Mutating a nanobody against a DUF3194 domain-containing protein

The target is a DUF3194 domain-containing protein from an unclassified Rathayibacter.

Target sequence: MQQMTHASATFTTTDEVCAALLAFVGSIDAGGPSESVAVPALRVDGQAMKVRMTLNADSAFVVVPVDADPQDENALAAASALAVDELRGRTENHR

Starting nanobody, numbered sequentially along the chain: QVQLQESGGGLVQAGGSLRLSCAASGRTSSIFQMGWFRKAPGKEREFVAAISLSSGRTYYADSVKGRFAFSRDNAKNTVYLQMNSLKPEDTAVYYCVAIETIRDSPLVEILYYYWGQGTQVTVSS

Predicted starting complex, target first:
Amino acid sequence: MQQMTHASATFTTTDEVCAALLAFVGSIDAGGPSESVAVPALRVDGQAMKVRMTLNADSAFVVVPVDADPQDENALAAASALAVDELRGRTENHR
Amino acid sequence: QVQLQESGGGLVQAGGSLRLSCAASGRTSSIFQMGWFRKAPGKEREFVAAISLSSGRTYYADSVKGRFAFSRDNAKNTVYLQMNSLKPEDTAVYYCVAIETIRDSPLVEILYYYWGQGTQVTVSS
């Protein structure tokens, strides 16, 4: 799993969501409008949630790998696959 | 307030097929996703397959891709998992799951999981 920090907010998500989110941000046109995304994440107490954020071409993430309990990965698995599919589709639409 | 009923498990020879069913009842209007997980003895519960109820898109764990097929019947609030080319490694208790979101704040939705009781699938060599 990956711990990600954006705009002073820190959340933990799956490797696949992290990769898709970074690819999505990399596909945003410089000077283009901001875009809203929602991603599955774990709160520090282990609660599964979806977190919405606004991104543009200048958005940056600090990414730190973290050890994952298999239960934590399973808690996000279904939501992660949906999010990855959506993010990949939006990335392709930027082309 | 969502109840899930699984059926269709059983004993089958390797290479055989089974079809699992999961019927959802209660307040199902806020459910946005349904899926299947499995638990084998001595292993952690693992993700198998899921479907988005809004888009109808499906996706699968790599271990089952190409062998399992997810579908649904909206008229019955029922989802199905067709399991083909079964292997002894597929032996597990299979759990249906439904996922709802509840808005916590403008930026955060909490995910709540509803689990079925599980149905045993046993694949003999």

All structures and effects on binding described here are computed predictions, not measurements.

In the binder's CDR3, Leu107 lies against target Arg52, and their backbones share a hydrogen bond. What does Leu107Tyr do?

Prediction: Predicted affinity is about the same, so the starting design stays. Tyrosine keeps the backbone bond without the packing, which suggests that the bond matters more than the side chain.

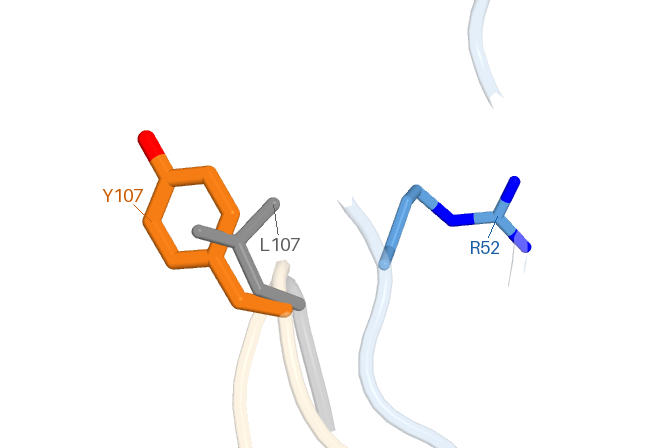
Leu107Tyr beside target Arg52, with the old side chain in gray, the new one in orange and target residues in blue. These views use one predicted model apiece and draw its polar contacts as dashes; the text follows the consensus of the predictions, so the two can differ.

Tyr113, also in CDR3, touches Ala75 on a target helix and hydrogen-bonds to its backbone. How does Tyr113Trp compare?

Prediction: The mutant is predicted to bind more weakly and is set aside. It cannot be placed reliably on the target. Tryptophan is bulkier and lacks tyrosine's hydroxyl, so it probably cannot make the same bond.

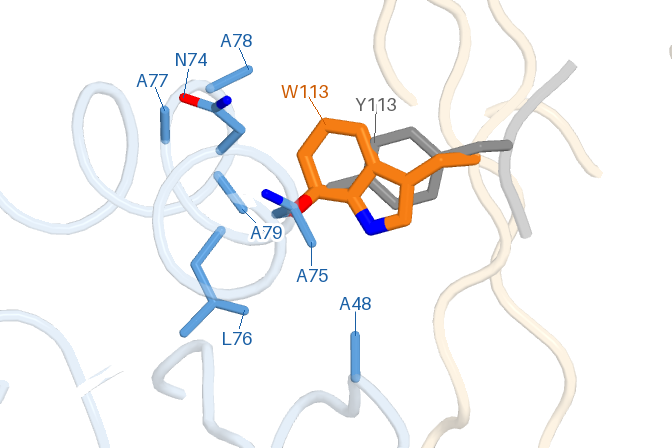
Tyr113Trp with target Ala48 and the stretch from Asn74 to Ala79.

Tyr59 in CDR2 rests against Ala81 and Leu82 of the target helix. What follows from Tyr59Phe?

Prediction: Predicted affinity is higher, and this mutant becomes the best design so far. Phenylalanine keeps both contacts and also touches target Asp85. The hydroxyl appears dispensable, and removing it may let the ring settle better on the helix.

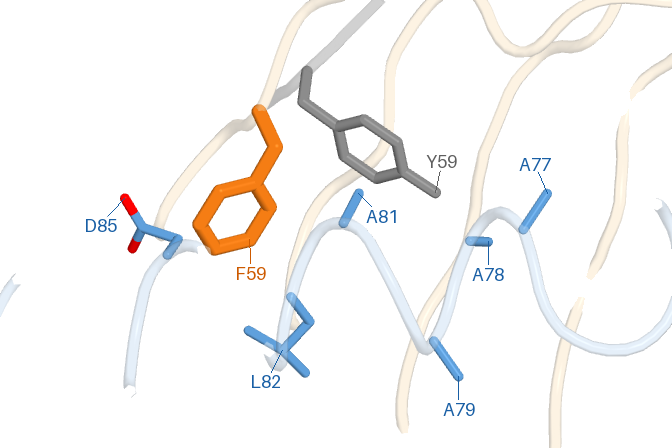
Tyr59Phe near target Ala81, Leu82 and Asp85.

Leu111 in CDR3 lies along Ala48, Met49 and Lys50 of a target strand, while its backbone hydrogen-bonds to target Gln47 and Ala48. What is the effect of Leu111Val?

Prediction: The mutation is expected to reduce affinity greatly, and leucine stays. No dependable binding arrangement emerges. Valine is shorter and branches next to the backbone, so it may fail to fill the space that leucine occupies.

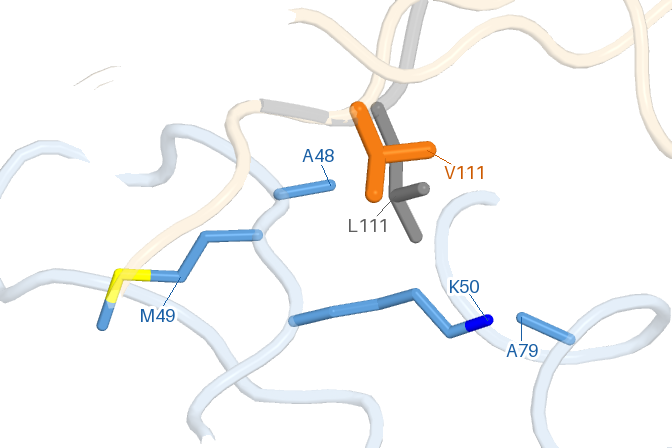
Leu111Val with target Ala48, Met49, Lys50 and Ala79.

Glu109 in CDR3 pairs its backbone with that of target Lys50. How does Glu109Leu fare?

Prediction: This mutant is predicted to bind far more weakly and is dropped. Its position on the target is uncertain. Leucine could make the same backbone bond, so the likelier cause is the loss of a negative charge near the target's positive Lys50 and Arg52.

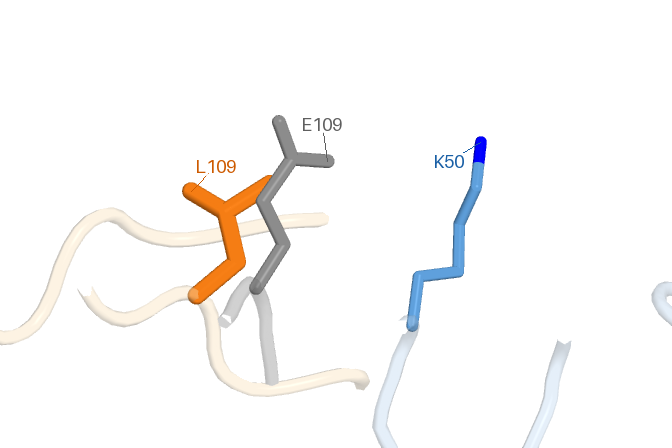
Glu109Leu, laid onto the earlier design's pose, beside target Lys50.

The next CDR3 residue, Ile110, sits against target Gln47. What happens with Ile110Glu?

Prediction: Predicted affinity is much lower, with no well-defined complex, so isoleucine is retained. Isoleucine is nonpolar and favors an extended backbone, and glutamate may give up both the packing and that support for pairing with the target strand.

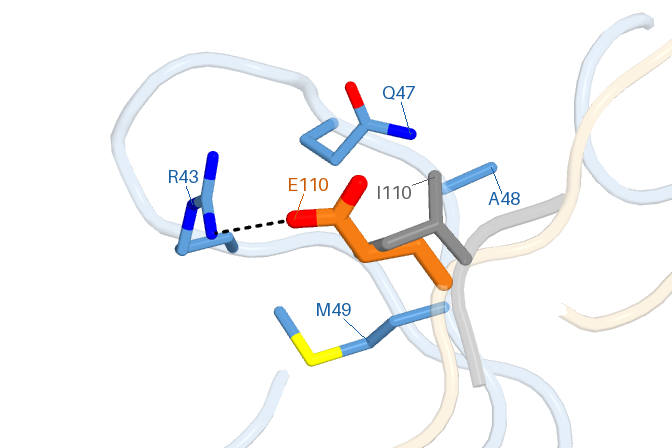
Ile110Glu among target Arg43, Gln47, Ala48 and Met49.

In the best design so far, Leu107's steady contact is its backbone bond with target Arg52. What does Leu107Ile do?

Prediction: Predicted binding is essentially unchanged, and leucine remains. Isoleucine makes the same bond, so moving the branch point of this side chain seems to matter little.

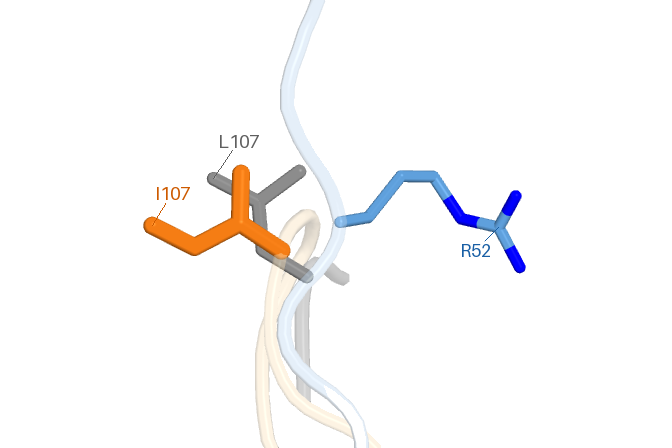
Leu107Ile next to target Arg52.

Ile110 still contacts target Gln47. What does the positive charge of Ile110Arg bring?

Prediction: The mutation is predicted to weaken binding sharply and is not kept. The mutant has no reliable placement on the target. With both charges faring badly, the likely problem is the loss of a compact, nonpolar side chain.

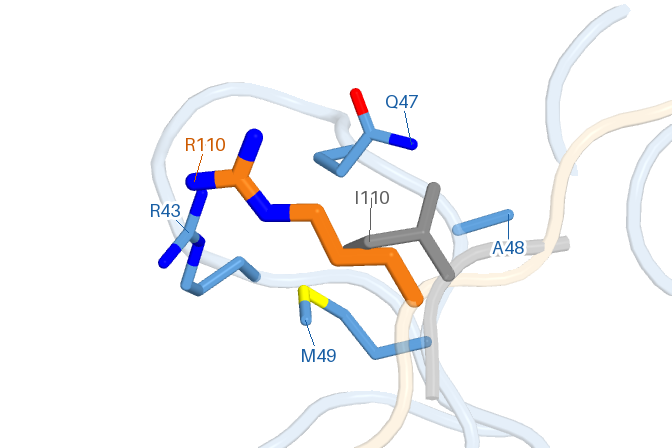
Ile110Arg among target Arg43, Gln47, Ala48 and Met49.

Arg57 in CDR2 forms a salt bridge with Asp85 on the target helix. How does Arg57His compare?

Prediction: Predicted affinity is lower, so arginine stays. Histidine still hydrogen-bonds to target Asp85, but the salt bridge is gone. Being mostly uncharged at neutral pH, histidine is probably a poorer partner for the carboxylate.

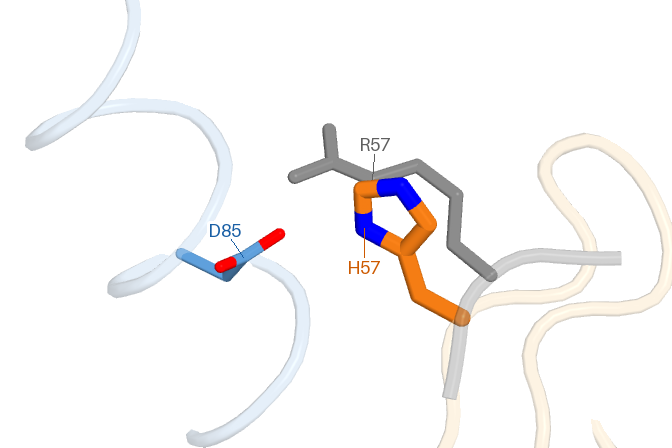
Arg57His facing target Asp85.

Glu109 holds target Lys50 through a backbone bond. What comes of shortening its side chain with Glu109Asp?

Prediction: The mutant is predicted to bind more tightly and is now the best design so far. Aspartate keeps the backbone bond and adds a salt bridge with target Arg52, which also gains a hydrogen bond from the backbone of binder Pro106. Binder Phe37 and Tyr113 lose their packing against target Ala77 and Ala75, respectively. The shorter side chain seems to position the negative charge better.

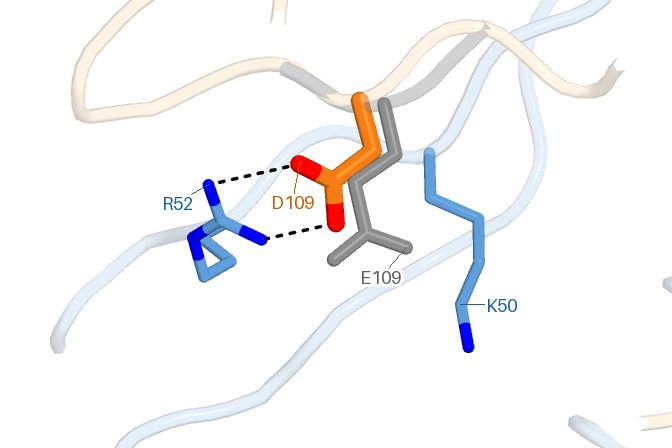
Glu109Asp with target Lys50 and Arg52.

Gln33 in CDR1 touches target Ala78 and Leu82 and hydrogen-bonds to the Ala78 backbone. What is the effect of Gln33Ile?

Prediction: The change is expected to enhance affinity and is carried forward. Isoleucine gives up the hydrogen bond but touches both residues. This face of the helix is largely nonpolar, so a hydrocarbon side chain plausibly suits it better than an amide.

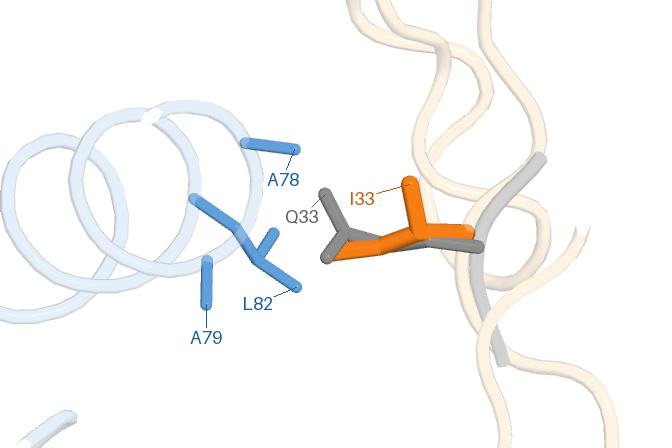
Gln33Ile against target Ala78, Ala79 and Leu82.

Phe59 in CDR2 spans target Ala81, Leu82 and Asp85. How does Phe59Gln fare?

Prediction: Predicted affinity is higher, making this the best design so far. Glutamine preserves those contacts and adds a hydrogen bond to target Asp85. Its carbon chain can apparently stand in for the ring while its amide serves the acidic end of the patch.

Other contacts shift too. Binder Phe37 gains target Ala77 and Ala78, while binder Phe32 loses target Leu82 and binder Ile33 loses target Ala78. Binder Glu44 trades a hydrogen bond to target Gln71 for contact with target Pro70. The new bond at position 59 may therefore be only part of the explanation.

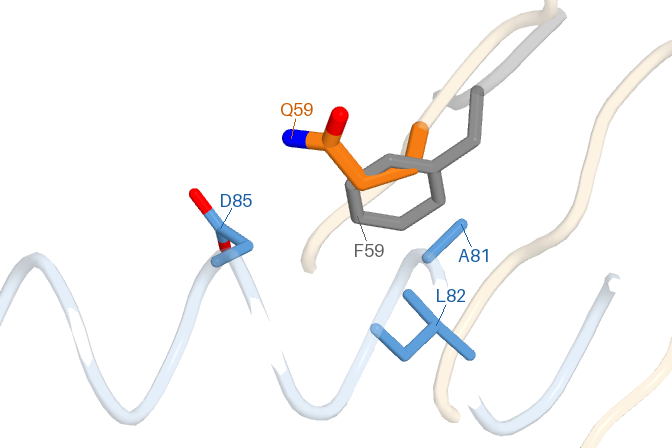
Phe59Gln with target Ala81, Leu82 and Asp85.

Leu107 remains paired with the backbone of target Arg52. What does Leu107Tyr do now that the binder carries Ile33, Gln59 and Asp109?

Prediction: As before, predicted affinity is about the same, and the mutation is not adopted. The backbone bond persists, and the ring finds no steady partner on the target.

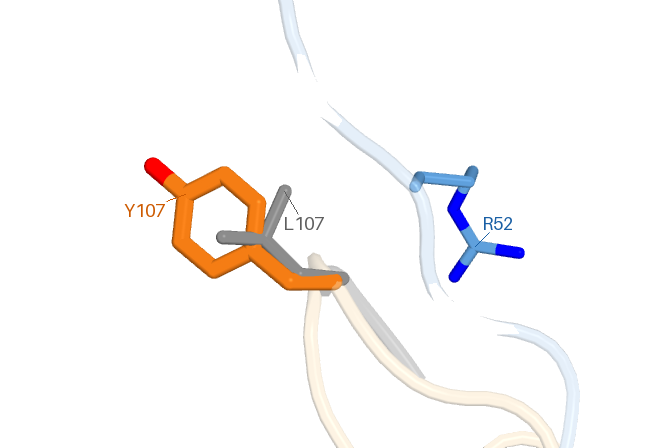
Leu107Tyr beside target Arg52.

Asp104 in CDR3 has no lasting contact with the target. What follows from lengthening it with Asp104Glu?

Prediction: The mutant is predicted to bind about as tightly, so aspartate stays. Glutamate reaches target Arg43 and forms a salt bridge. The attraction may be offset by the cost of shedding water and fixing flexible side chains in place.

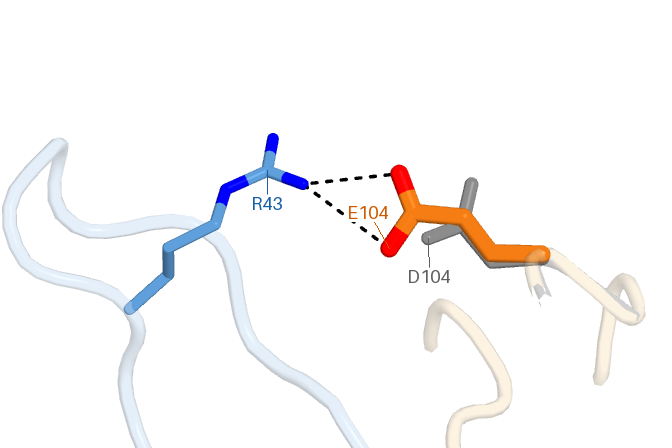
Asp104Glu near target Arg43.

Leu107 still shares its backbone bond with target Arg52. How does Leu107Phe compare?

Prediction: Little change in affinity is expected, and leucine is kept. Phenylalanine makes the same bond as leucine, isoleucine and tyrosine, consistent with a position that works mainly through its backbone.

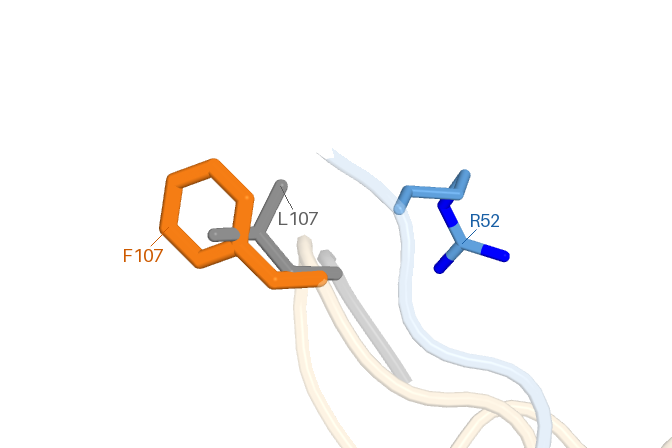
Leu107Phe next to target Arg52.

Ile33 in CDR1 now nestles against target Ala79 and Leu82. What happens with Ile33Phe?

Prediction: The mutation is predicted to weaken binding greatly and is discarded. Of those contacts, phenylalanine keeps only target Leu82. In the binder's framework, Phe47 loses target Ala77 and Ala78, and the Arg45 backbone loses its hydrogen bond to target Asn74. The ring is probably too bulky and displaces the helix from the framework.

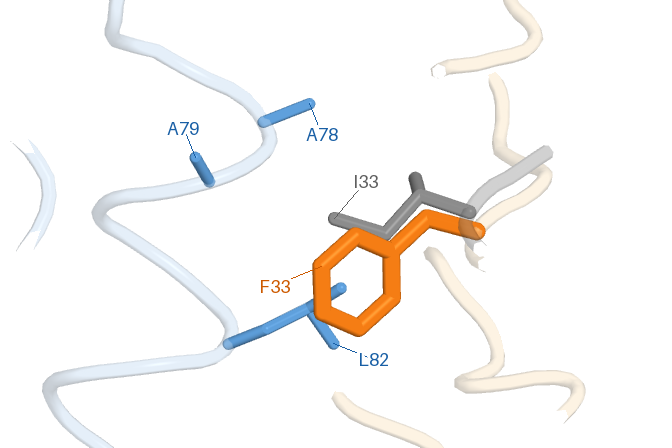
Ile33Phe against target Ala78, Ala79 and Leu82.

Thr101 in CDR3 only grazes target Lys50. What does Thr101Ala do?

Prediction: This mutant is predicted to bind more tightly and becomes the best design so far. Alanine itself makes just as little contact, but binder Phe32 and Asp109 now lie against target Lys50, and Asp109 forms a salt bridge with it. The smaller side chain may leave the lysine room to reach these partners.

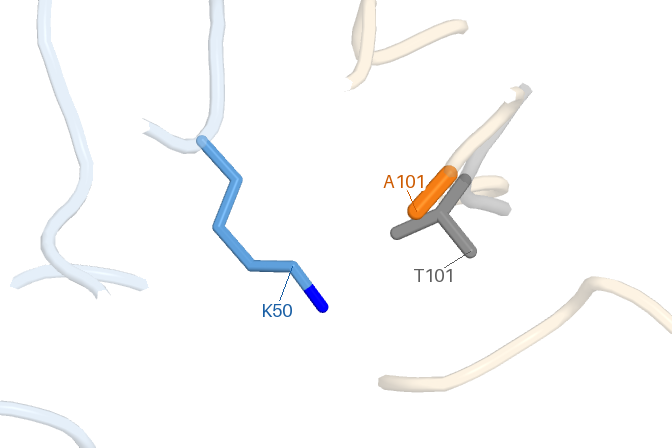
Thr101Ala beside target Lys50.

Leu111 touches target Ala48 and Met49, and its backbone bonds to target Gln47 and Ala48. What is the effect of Leu111Tyr?

Prediction: Predicted affinity holds roughly level, so leucine remains. Tyrosine keeps these interactions and also reaches target Pro40, Lys50 and Ala79. Binder Tyr113 gains contact with target Ala48, while binder Phe32 loses target Lys50, which may offset the gains. The site seems to accept a larger side chain more readily than the smaller valine.

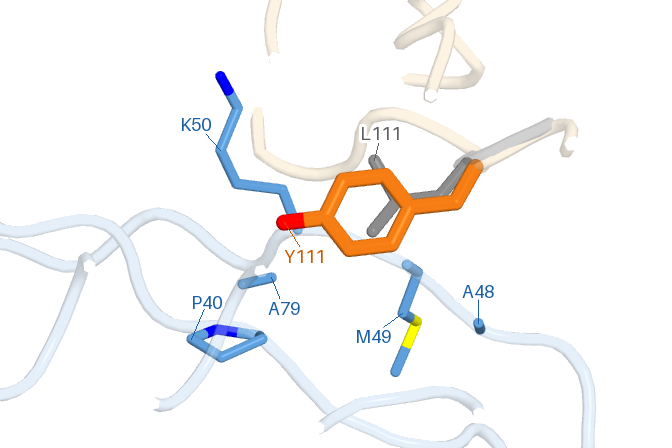
Leu111Tyr with target Pro40, Ala48, Met49, Lys50 and Ala79.

Asp109 lies against target Lys50, pairs with its backbone, and forms salt bridges with both it and target Arg52. How does Asp109Pro fare?

Prediction: The mutation is expected to reduce affinity severely, and aspartate stays. The mutant cannot be positioned on the target with any certainty. Proline has neither a charge nor a backbone NH, so it probably removes the salt bridges and disrupts the strand pairing together.

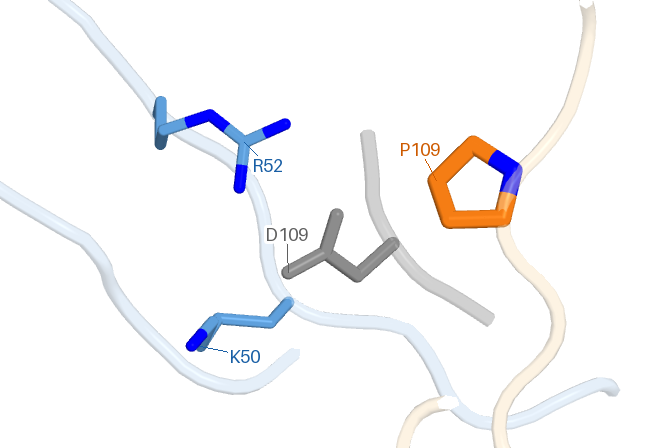
Asp109Pro, laid onto the earlier design's pose, with target Lys50 and Arg52.

The best design overall is Gln33Ile + Tyr59Gln + Thr101Ala + Glu109Asp, with position 59 reached by way of phenylalanine. It is predicted to bind far more tightly than the starting nanobody, and its interface is modelled with confidence.

Final sequence: QVQLQESGGGLVQAGGSLRLSCAASGRTSSIFIMGWFRKAPGKEREFVAAISLSSGRTQYADSVKGRFAFSRDNAKNTVYLQMNSLKPEDTAVYYCVAIEAIRDSPLVDILYYYWGQGTQVTVSS

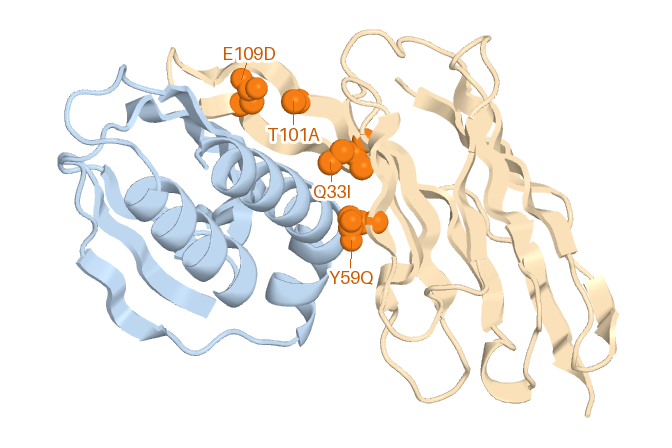
The final complex, with the target in pale blue, the binder in pale orange and the side chains that differ from the start as orange spheres.

What does this target want from a binder? Along the target strand from Gln47 to Arg52, the predictions favor a CDR3 that pairs backbone to backbone through binder positions 107, 109 and 111. They favor a short acidic side chain at 109, facing target Lys50 and Arg52, and a small residue at 101 nearby. Position 110 does best with nonpolar isoleucine, and 111 with leucine or tyrosine. Position 107 accepts each of the aliphatic and aromatic side chains tried.

On the target helix from Asn74 to Asp85, the predictions favor nonpolar packing over the alanines and Leu82, supplied by binder Ile33 and the framework's Phe37 and Phe47. Polar partners belong toward the ends: binder Tyr113 for the backbone of target Ala75, and binder Arg57 and Gln59 for target Asp85.

The predictions argue against phenylalanine at binder position 33, histidine at 57, leucine or proline at 109, either charge at 110, valine at 111 and tryptophan at 113. Added contacts alone, as with glutamate at 104 or tyrosine at 111, need not raise predicted affinity.